Q: The target is an N-acetyltransferase domain-containing protein from leotiomyceta, possibly a single domain of it: MDIRVLTSADLPLIQHANLENLPENYFLKYYLYHALSWPQLSYVAVDVSRPKKNPYEYPKIVGYVLAKMEEEPTDGVQHGHITSLSVMRTHRRLGIAEKLMRQSQLAMVETFQAKYVSLHVRVSNAAARHLYEDTLGFKNEKTESKYYADGEDAFCMRLDLDEIKAQVDKAIEDEADEHDDEGDAVGEVGRDPEADKKKKKIKVAVGRGLGVGALVEKDESKH

The starting design is a 64-residue minibinder: RRRWSEEERAELKEVAMSFFRRKARQGQAGEAIERVVEVLYGLMFSPEEVEEMLDMMEEYLASQ

Structure prediction before any mutation:
Amino acid sequence: MDIRVLTSADLPLIQHANLENLPENYFLKYYLYHALSWPQLSYVAVDVSRPKKNPYEYPKIVGYVLAKMEEEPTDGVQHGHITSLSVMRTHRRLGIAEKLMRQSQLAMVETFQAKYVSLHVRVSNAAARHLYEDTLGFKNEKTESKYYADGEDAFCMRLDLDEIKAQVDKAIEDEADEHDDEGDAVGEVGRDPEADKKKKKIKVAVGRGLGVGALVEKDESKH
Amino acid sequence: RRRWSEEERAELKEVAMSFFRRKARQGQAGEAIERVVEVLYGLMFSPEEVEEMLDMMEEYLASQ
């Protein structure tokens, strides 16, 4: 399973796979707003269990997460928000939602210095609440009355990103330690340390984005 | 292949213009233009439609 940044070319594939949890016109509008404003925060899961027979074969998208930063935080604290998350029924229980959420959370920390991430989930959606609370460590912060258009209440849940921040900081330190490759025990030809410094400025890899969330809960009722 | 309705296309253009105006007010018009163009082509908008949006964005900047 490969997790990568969601791009506009993925939209038709997500729609053909019936992955969107939002009304079709709302999904397109939400995607475009998120992709324009926070291109780093949204991800797709691609099933790579079979090699492509040619490079022109379309990717098999089996899940996505749509995420943003809160633009006017009332508490003055930079934080992210998960707008939508979906995983194909045939691919659930494989940790895909978890990986999607993790990639998004890492990107929130790396790019925007987010302190926490929030989301809303229907009080009736026990499976999603179990995932957020028990697997991902989200805490219920409050209940918002009649949050959804049909009048259902939502739990507003929050996850502090301190552990993700520590992972990002460690990854940056580990890349800085690549100076051990000036290794010296072996062929001591001059290394260009300035090339190494330039590479380290862009680092970080693996930590791009995480995934999990309101698999069937989305923010369509609130825009 | 992927066909957006006229209503969908109009809504997408308005979202893109709203994003652009916000970024332009923040002094980031150049980056915003590049983002809008890239995304519209990824959504299979025609070059003619992208050119129309470029004209609208330029007109907005000239009016500021």
């Amino acid at each position: 399973m490969d997790i990568r940044v969601l791009t506009s070319a993925d939209l038709p594939l997500i729609q053909h796979a019936n992955l969107e949890n939002l009304p079709e016109n709302y999904f397109l509008k939400y995607y475009l707003y998120h992709a324009l404003s926070w291109p780093q925060l949204s991800y797709v899961a691609v099933d790579v269990s079979r090699p492509k027979k040619n490079p022109y074969e379309y990717p098999k998208i089996v899940g996505y997460v749509l995420a943003k930063m809160e633009e006017e935080p009332t508490d003055g604290v930079q934080h992210g928000h998960i707008t939508s998350l979906s995983v194909m029924r045939t691919h659930r229980r494989l940790g895909i939602a978890e990986k999607l959420m993790r990639q998004s959370q890492l990107a929130m920390v790396e790019t925007f210095q987010a302190k926490y991430v929030s989301l809303h989930v229907r009080v009736s959606n026990a499976a999603a609440r179990h995932l957020y609370e028990d697997t991902l460590g989200f805490k219920n912060e409050k209940t918002e009355s009649k949050y959804y258009a049909d009048g259902e209440d939502a739990f507003c849940m929050r996850l502090d990103l301190d552990e993700i921040k520590a992972q990002v900081d460690k990854a940056i330190e580990d890349e800085a330690d690549e100076h051990d490759d000036e290794g010296d025990a072996v062929g001591e030809v001059g290394r260009d340390p300035e090339a190494d410094k330039k590479k380290k400025k862009i680092k970080v890899a693996v930590g791009r984005g995480l995934g999990v969330g309101a698999l069937v809960e989305k923010d369509e009722s609130k825009h | 292949r992927r066909r957006w309705s006229e209503e969908e296309r109009a809504e997408l253009k308005e979202v893109a213009m709203s994003f652009f105006r916000r970024k332009a007010r923040q002094g980031q018009a150049g980056e915003a233009i590049e983002r809008v163009v890239e995304v519209l082509y990824g959504l299979m908008f025609s070059p003619e439609e992208v050119e129309e949006m470029l004209d609208m964005m330029e007109e907005y900047l000239a009016s500021q």

Where do they meet?

A: The site is mostly helical. The binder's first helix lies against target Leu28, Lys29, Leu32, Tyr33, Leu36 and Ser37 and reaches Glu71 in a loop. Its second helix meets target Ser8, Leu11, Leu32, Leu36 and Pro39. All structures and outcomes here are computed predictions, so real binding may differ.

Q: The first trial gives the binder tyrosine in place of Glu11, valine in place of both Ala16 and Phe19, and tyrosine in place of Gly42. True or false: predicted binding falls below the baseline, the best design so far.

A: True, it is predicted to bind less well. Glu11 forms a salt bridge with target Lys29, and Phe19 rests on target Leu36 and Ser37. Losing either could matter, but the variant has no reliable pose, and no mutation can be singled out.

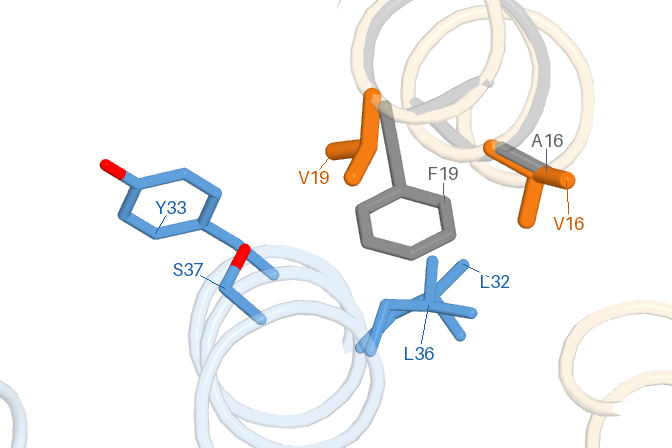
Valine in place of Phe19 and Ala16, overlaid on the earlier pose near target Leu36 and Ser37, with old side chains gray, new ones orange and target residues blue. Here and below, any dashes link polar atoms that lie close in one sampled model; some don't hold up in repeat predictions, and the text doesn't count them.

Q: Does predicted affinity improve with methionine in place of Arg2, tyrosine in place of Glu11, alanine in place of Val36 and arginine in place of Glu38?

A: No, predicted affinity drops. Arg2, in the binder's opening loop, pairs with target Glu24, as Glu11 does with target Lys29. Neutral replacements cannot keep those salt bridges, a possible cause, though the variant's placement is uncertain.

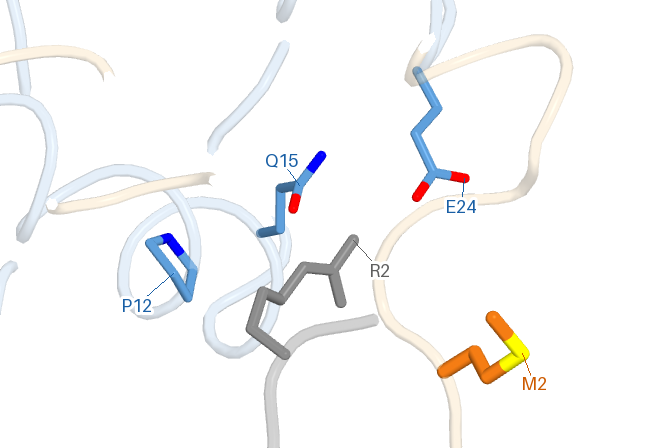
Methionine in place of Arg2, overlaid on the earlier pose near target Pro12 and Glu24.

Q: Would a variant with leucine in place of both Val15 and Phe19, glutamine in place of Met17 and phenylalanine in place of Arg22 bind better or worse than the baseline?

A: Worse, by prediction. Val15 nestles against target Lys29, Leu32 and Tyr33, where leucine may fit poorly. Phenylalanine also cannot reproduce Arg22's hydrogen bond to target Ser37 or salt bridge with Glu71. Without a dependable pose, these remain inferences.

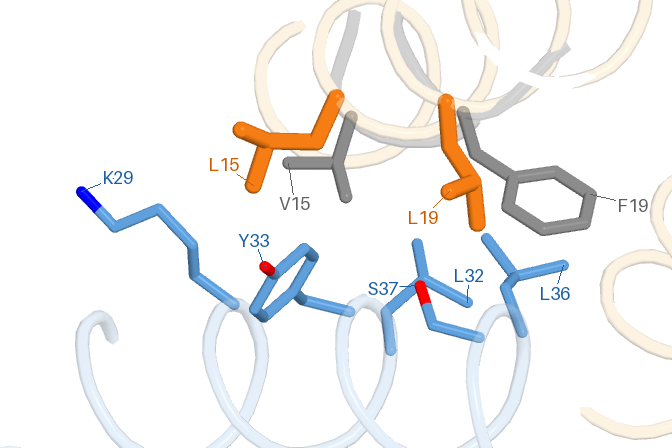
Leucine in place of Val15 and Phe19, overlaid on the earlier pose near target Leu32, Tyr33 and Leu36.

Q: Can a variant with arginine in place of Glu8, glutamine in place of both Glu11 and Ala16, and phenylalanine in place of Leu43 out-bind the baseline?

A: No, it is expected to fall short. Leu43 fits against target Ser8, Leu11 and Leu32, where a ring might be too bulky. Removing Glu8's like charge near target Glu24 looks helpful, yet the combination finds no clear placement.

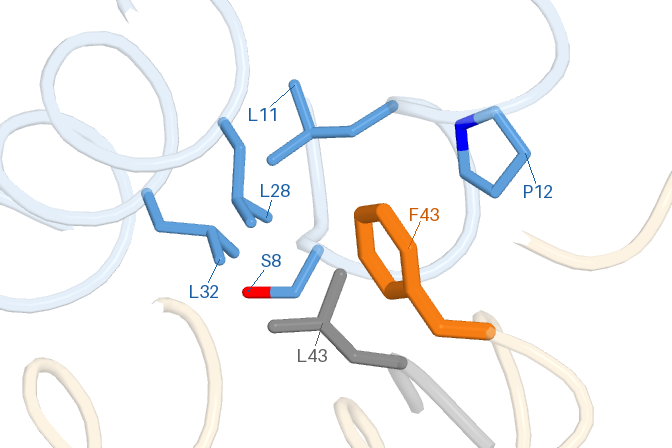
Phenylalanine in place of Leu43, near target Ser8, Leu11 and Leu32.

Q: True or false: predicted binding weakens with serine in place of Arg1, tyrosine in place of both Arg2 and Phe19, and histidine in place of Val15.

A: True, modelled binding is weaker, and the starting design remains the baseline. Arg2's salt bridge is removed, and more polar groups replace side chains facing target Leu32 and Leu36. Burying them could be costly, but the pose is too uncertain to tell.

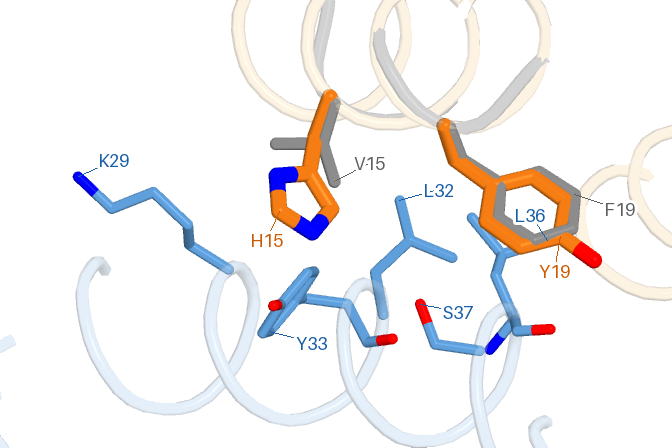
Histidine in place of Val15 and tyrosine in place of Phe19, overlaid on the earlier pose near target Leu32 and Leu36.

Q: Does affinity improve with phenylalanine in place of Leu12, valine in place of Ala16, lysine in place of Arg22 and glutamine in place of Gly42?

A: Yes, predicted affinity improves, and all four mutations enter the baseline. Where Gly42 only grazes target Ser8 and Ala9, Gln42 hydrogen-bonds to Ser8, including its backbone, and leans on Ala9. Phe12 covers target Leu28 and Leu32 like its predecessor, and Val16 still just brushes target Leu36. Lys22 keeps the bridge to target Glu71 but loses the bond to Ser37. Glutamine's contacts plausibly help, though the pose shifts and the credit cannot be divided.

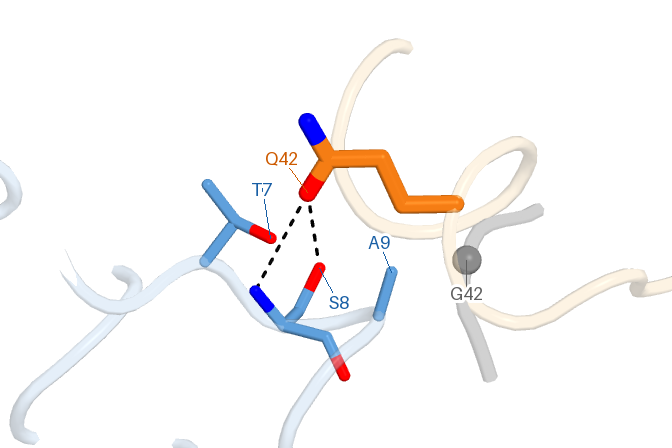
Glutamine in place of Gly42, near target Thr7, Ser8 and Ala9.

Q: Would the binder do better or worse with lysine in place of Gln42?

A: Its computed binding is worse. Lysine only skims target Ser8, without the hydrogen bonds, and in the shifted pose binder Trp4 leaves target Pro12. Glutamine's amide, which both donates and accepts hydrogen bonds, seems better suited to this polar edge.

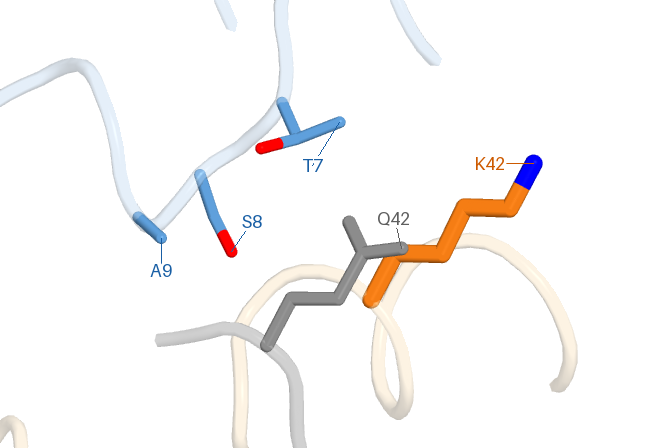
Lysine in place of Gln42, near target Thr7, Ser8 and Ala9.

Q: With valine in place of Arg35, can the binder beat the baseline?

A: No, its predicted binding falls short. Arg35 reaches from the second helix to bond with target Ala35's backbone and lie against Pro39. Valine, short and nonpolar, merely grazes target Leu36. The binder shifts, losing Phe19's contact with target Ser37 and Gln42's bond to the target Ser8 backbone, so arginine may steady the wider interface.

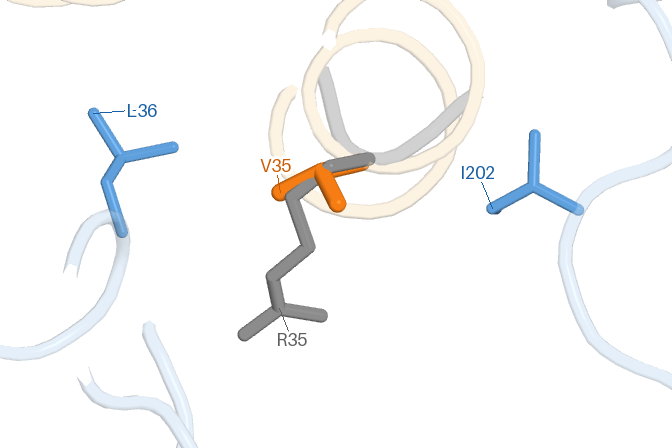
Valine in place of Arg35, with the old binder overlaid on the new pose, near target Leu36 and Ile202.

Q: True or false: with isoleucine in place of Val39, the binder no longer matches the baseline.

A: True, it is predicted to bind far less well. Val39, on the second helix, sits against target Leu36. Isoleucine adds just one carbon, yet no trustworthy pose emerges, suggesting there is little spare room.

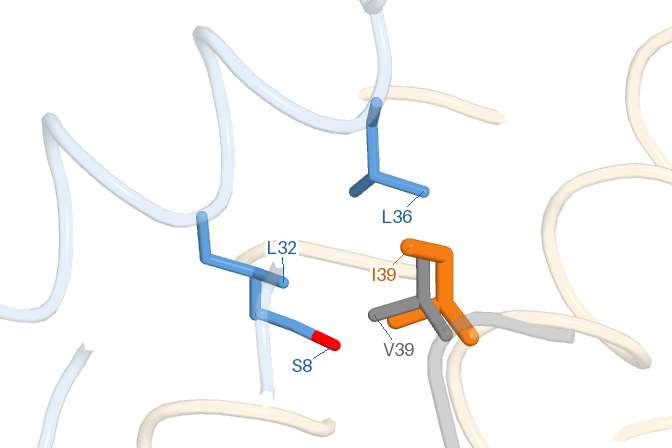
Isoleucine in place of Val39, near target Ser8, Leu32 and Leu36.

Q: Does alanine in place of Val39 improve affinity?

A: Yes, computed affinity improves, and Ala39 joins the baseline. Alanine only lightly touches target Ser8, Leu32 and Leu36, so its own contacts don't explain the gain. Given the isoleucine result and a shift in pose, a small side chain probably lets the helix settle more comfortably.

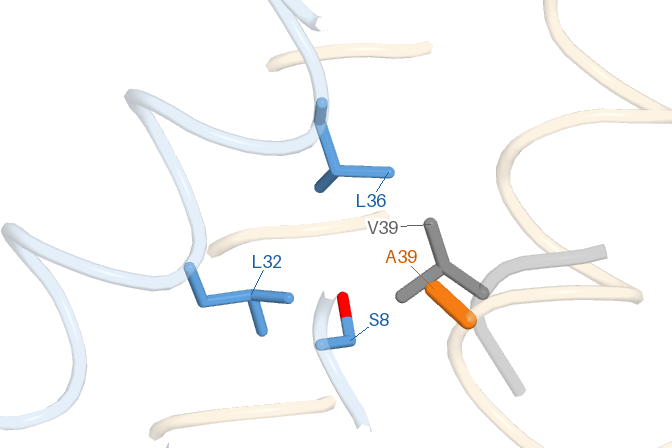
Alanine in place of Val39, near target Ser8, Leu32 and Leu36.

Q: Would the variant with glutamate in place of Arg35 bind the target better or worse than the baseline?

A: Far worse, in the prediction. In this baseline, Arg35 bonds to target Leu36's backbone and rests on Pro39. Glutamate hardly reaches that leucine, and the pose moves. Like valine, it lacks arginine's length and a side-chain hydrogen-bond donor, which may explain both losses.

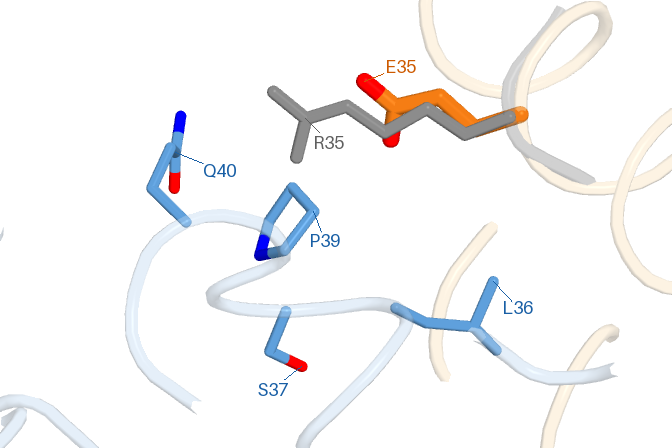
Glutamate in place of Arg35, near target Leu36, Ser37, Pro39 and Gln40.

Q: Can a variant with leucine in place of Phe19, alanine in place of Val36 and asparagine in place of both Gln42 and Leu43 out-bind the baseline?

A: No, it is predicted to fall far short. Asparagine may be too short to keep Gln42's bond to target Ser8, and too polar to replace Leu43 against target Leu32. Phe19's ring goes too, and with no settled pose the causes stay entangled.

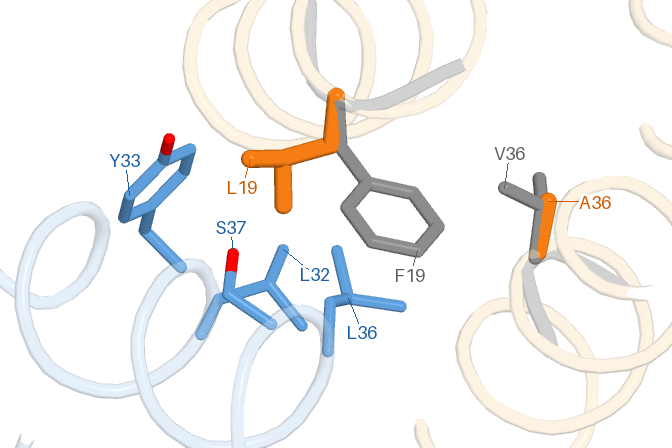
Leucine in place of Phe19 and alanine in place of Val36, overlaid on the earlier pose near target Leu36 and Ser37.

Q: True or false: arginine in place of Lys23 weakens predicted binding.

A: False, it is predicted to bind better, and Arg23 is carried forward. Lys23, on the first helix, has no lasting target contact, whereas arginine hydrogen-bonds to target Ser37's backbone. Its longer reach and broad, hydrogen-donating tip probably allow this. Binder Arg1 loses its contact with target Tyr58, apparently an affordable loss.

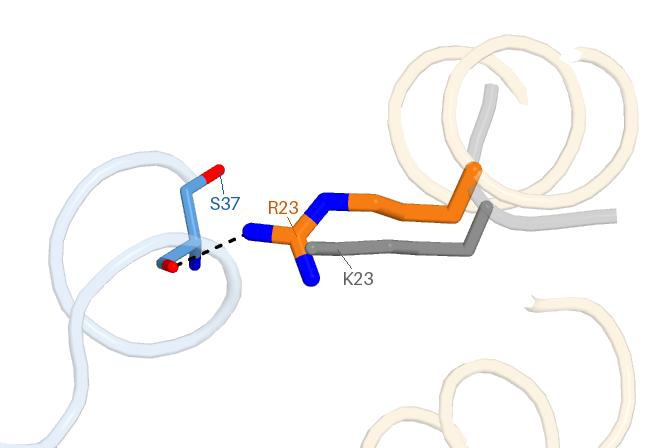
Arginine in place of Lys23, near target Ser37.

Q: Does leucine in place of Phe19, on its own, improve affinity?

A: No, predicted affinity drops sharply. The ring spreads across target Tyr33, Leu36 and Ser37, and with leucine the binder cannot be placed reliably. Hydrophobicity alone seems insufficient here, and the broad, flat shape probably matters.

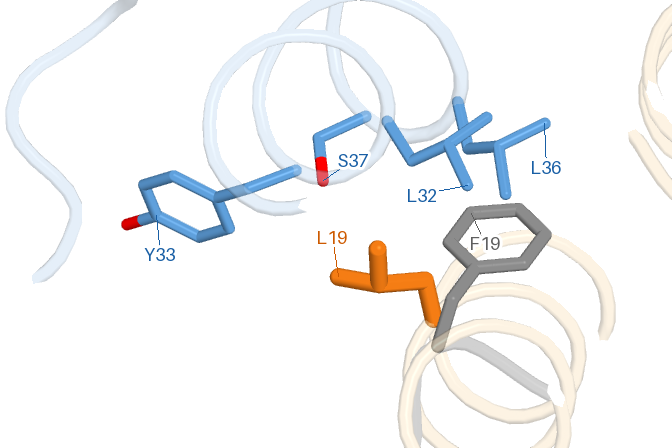
Leucine in place of Phe19, near target Tyr33, Leu36 and Ser37.

Q: Would a variant with methionine in place of Trp4, lysine in place of Glu11, tryptophan in place of Val16 and leucine in place of Phe19 bind better or worse than the baseline?

A: Modelled binding is far worse. In the baseline, Trp4 covers target Pro12 and Leu28, and Val16 now presses on target Leu36. The variant has no convincing pose. Since Leu19 is so damaging alone, this trial says little about the other mutations.

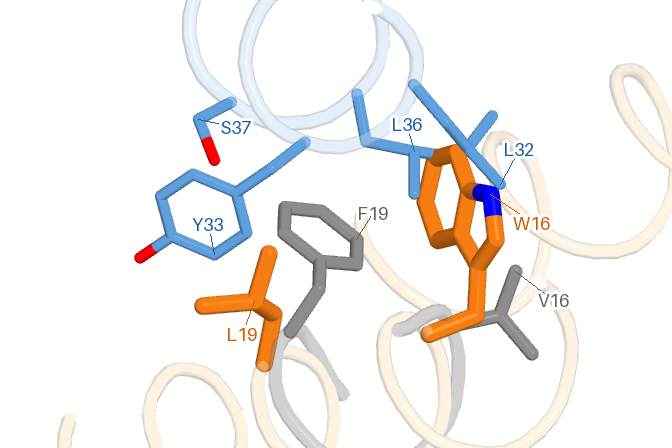
Leucine in place of Phe19 and tryptophan in place of Val16, overlaid on the earlier pose near target Tyr33 and Leu36.

Q: With glutamate in place of Val15, can the binder out-bind the baseline?

A: No, it is expected to fall far short. Val15 tucks against target Lys29, Leu32 and Tyr33. Glutamate might seem a partner for that lysine, but no clear pose results. Burying a charge beside leucine and tyrosine likely costs too much.

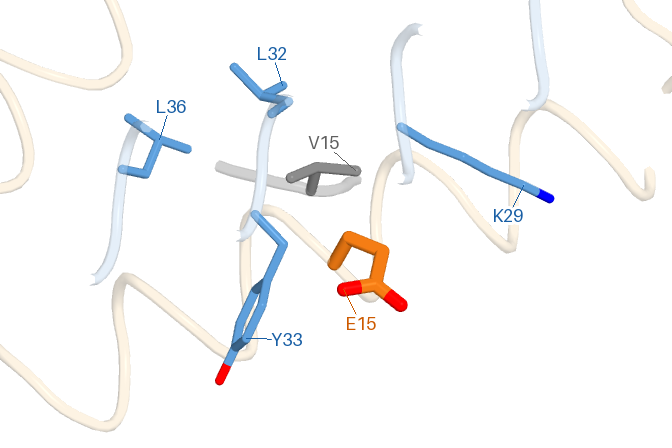
Glutamate in place of Val15, near target Lys29, Leu32 and Tyr33.

Q: True or false: predicted binding declines with tyrosine in place of both Arg1 and Arg23, aspartate in place of Glu11 and arginine in place of Lys22.

A: True, the predicted decline is large. The local contacts don't explain it: Asp11 pairs with target Lys29, Arg22 keeps the bridge to target Glu71 and adds bonds to target Tyr33 and Ser37, and Tyr23 retains the backbone bond. Tyr1 makes no steady contact. However, the pose shifts, and binder Trp4, Val16 and Leu43 lose their packing against target Pro12, Leu36 and Leu11, respectively. That may outweigh the polar gains.

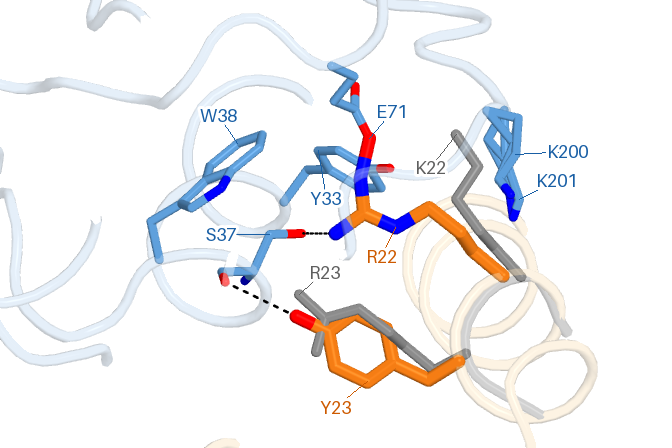
Arginine in place of Lys22 and tyrosine in place of Arg23, with the old binder overlaid on the new pose, near target Tyr33, Ser37 and Glu71.

Q: Which design is best overall?

A: The one carrying Phe12, Val16, Lys22, Arg23, Ala39 and Gln42. It has a confidently modelled interface and is predicted to bind far better than the start: RRRWSEEERAEFKEVVMSFFRKRARQGQAGEAIERVVEALYQLMFSPEEVEEMLDMMEEYLASQ

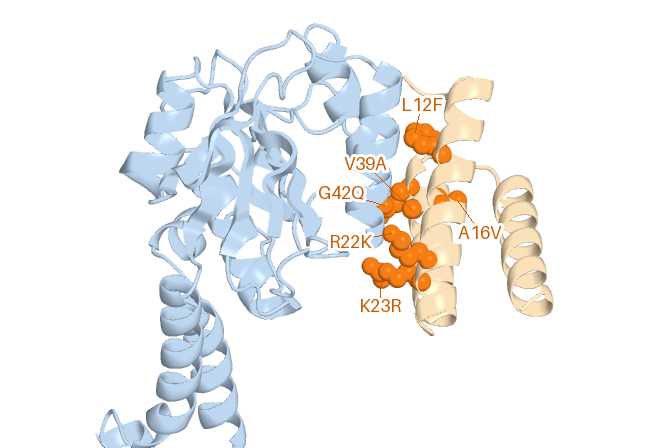
The final complex, with the target pale blue, the binder pale orange and side chains that differ from the start as orange spheres.

Q: What does this target want from a binder?

A: The predictions favor hydrophobic cover over target Leu28, Leu32, Tyr33 and Leu36, supplied by binder Trp4, Phe12, Val15, Val16, Phe19 and Leu43. Single mutations argue most directly for phenylalanine at binder position 19, a nonpolar side chain at 15 and a small one at 39.

Around that patch, they favor long polar side chains: Arg23 and Arg35 bonding to the target backbone around Leu36 and Ser37, Gln42 bonding to target Ser8, and Lys22 pairing with target Glu71. They disfavor extra bulk at binder position 39, a negative charge at 15, leucine at 19, valine or glutamate at 35 and lysine at 42. Added polar contacts also appear a poor trade when hydrophobic packing is lost.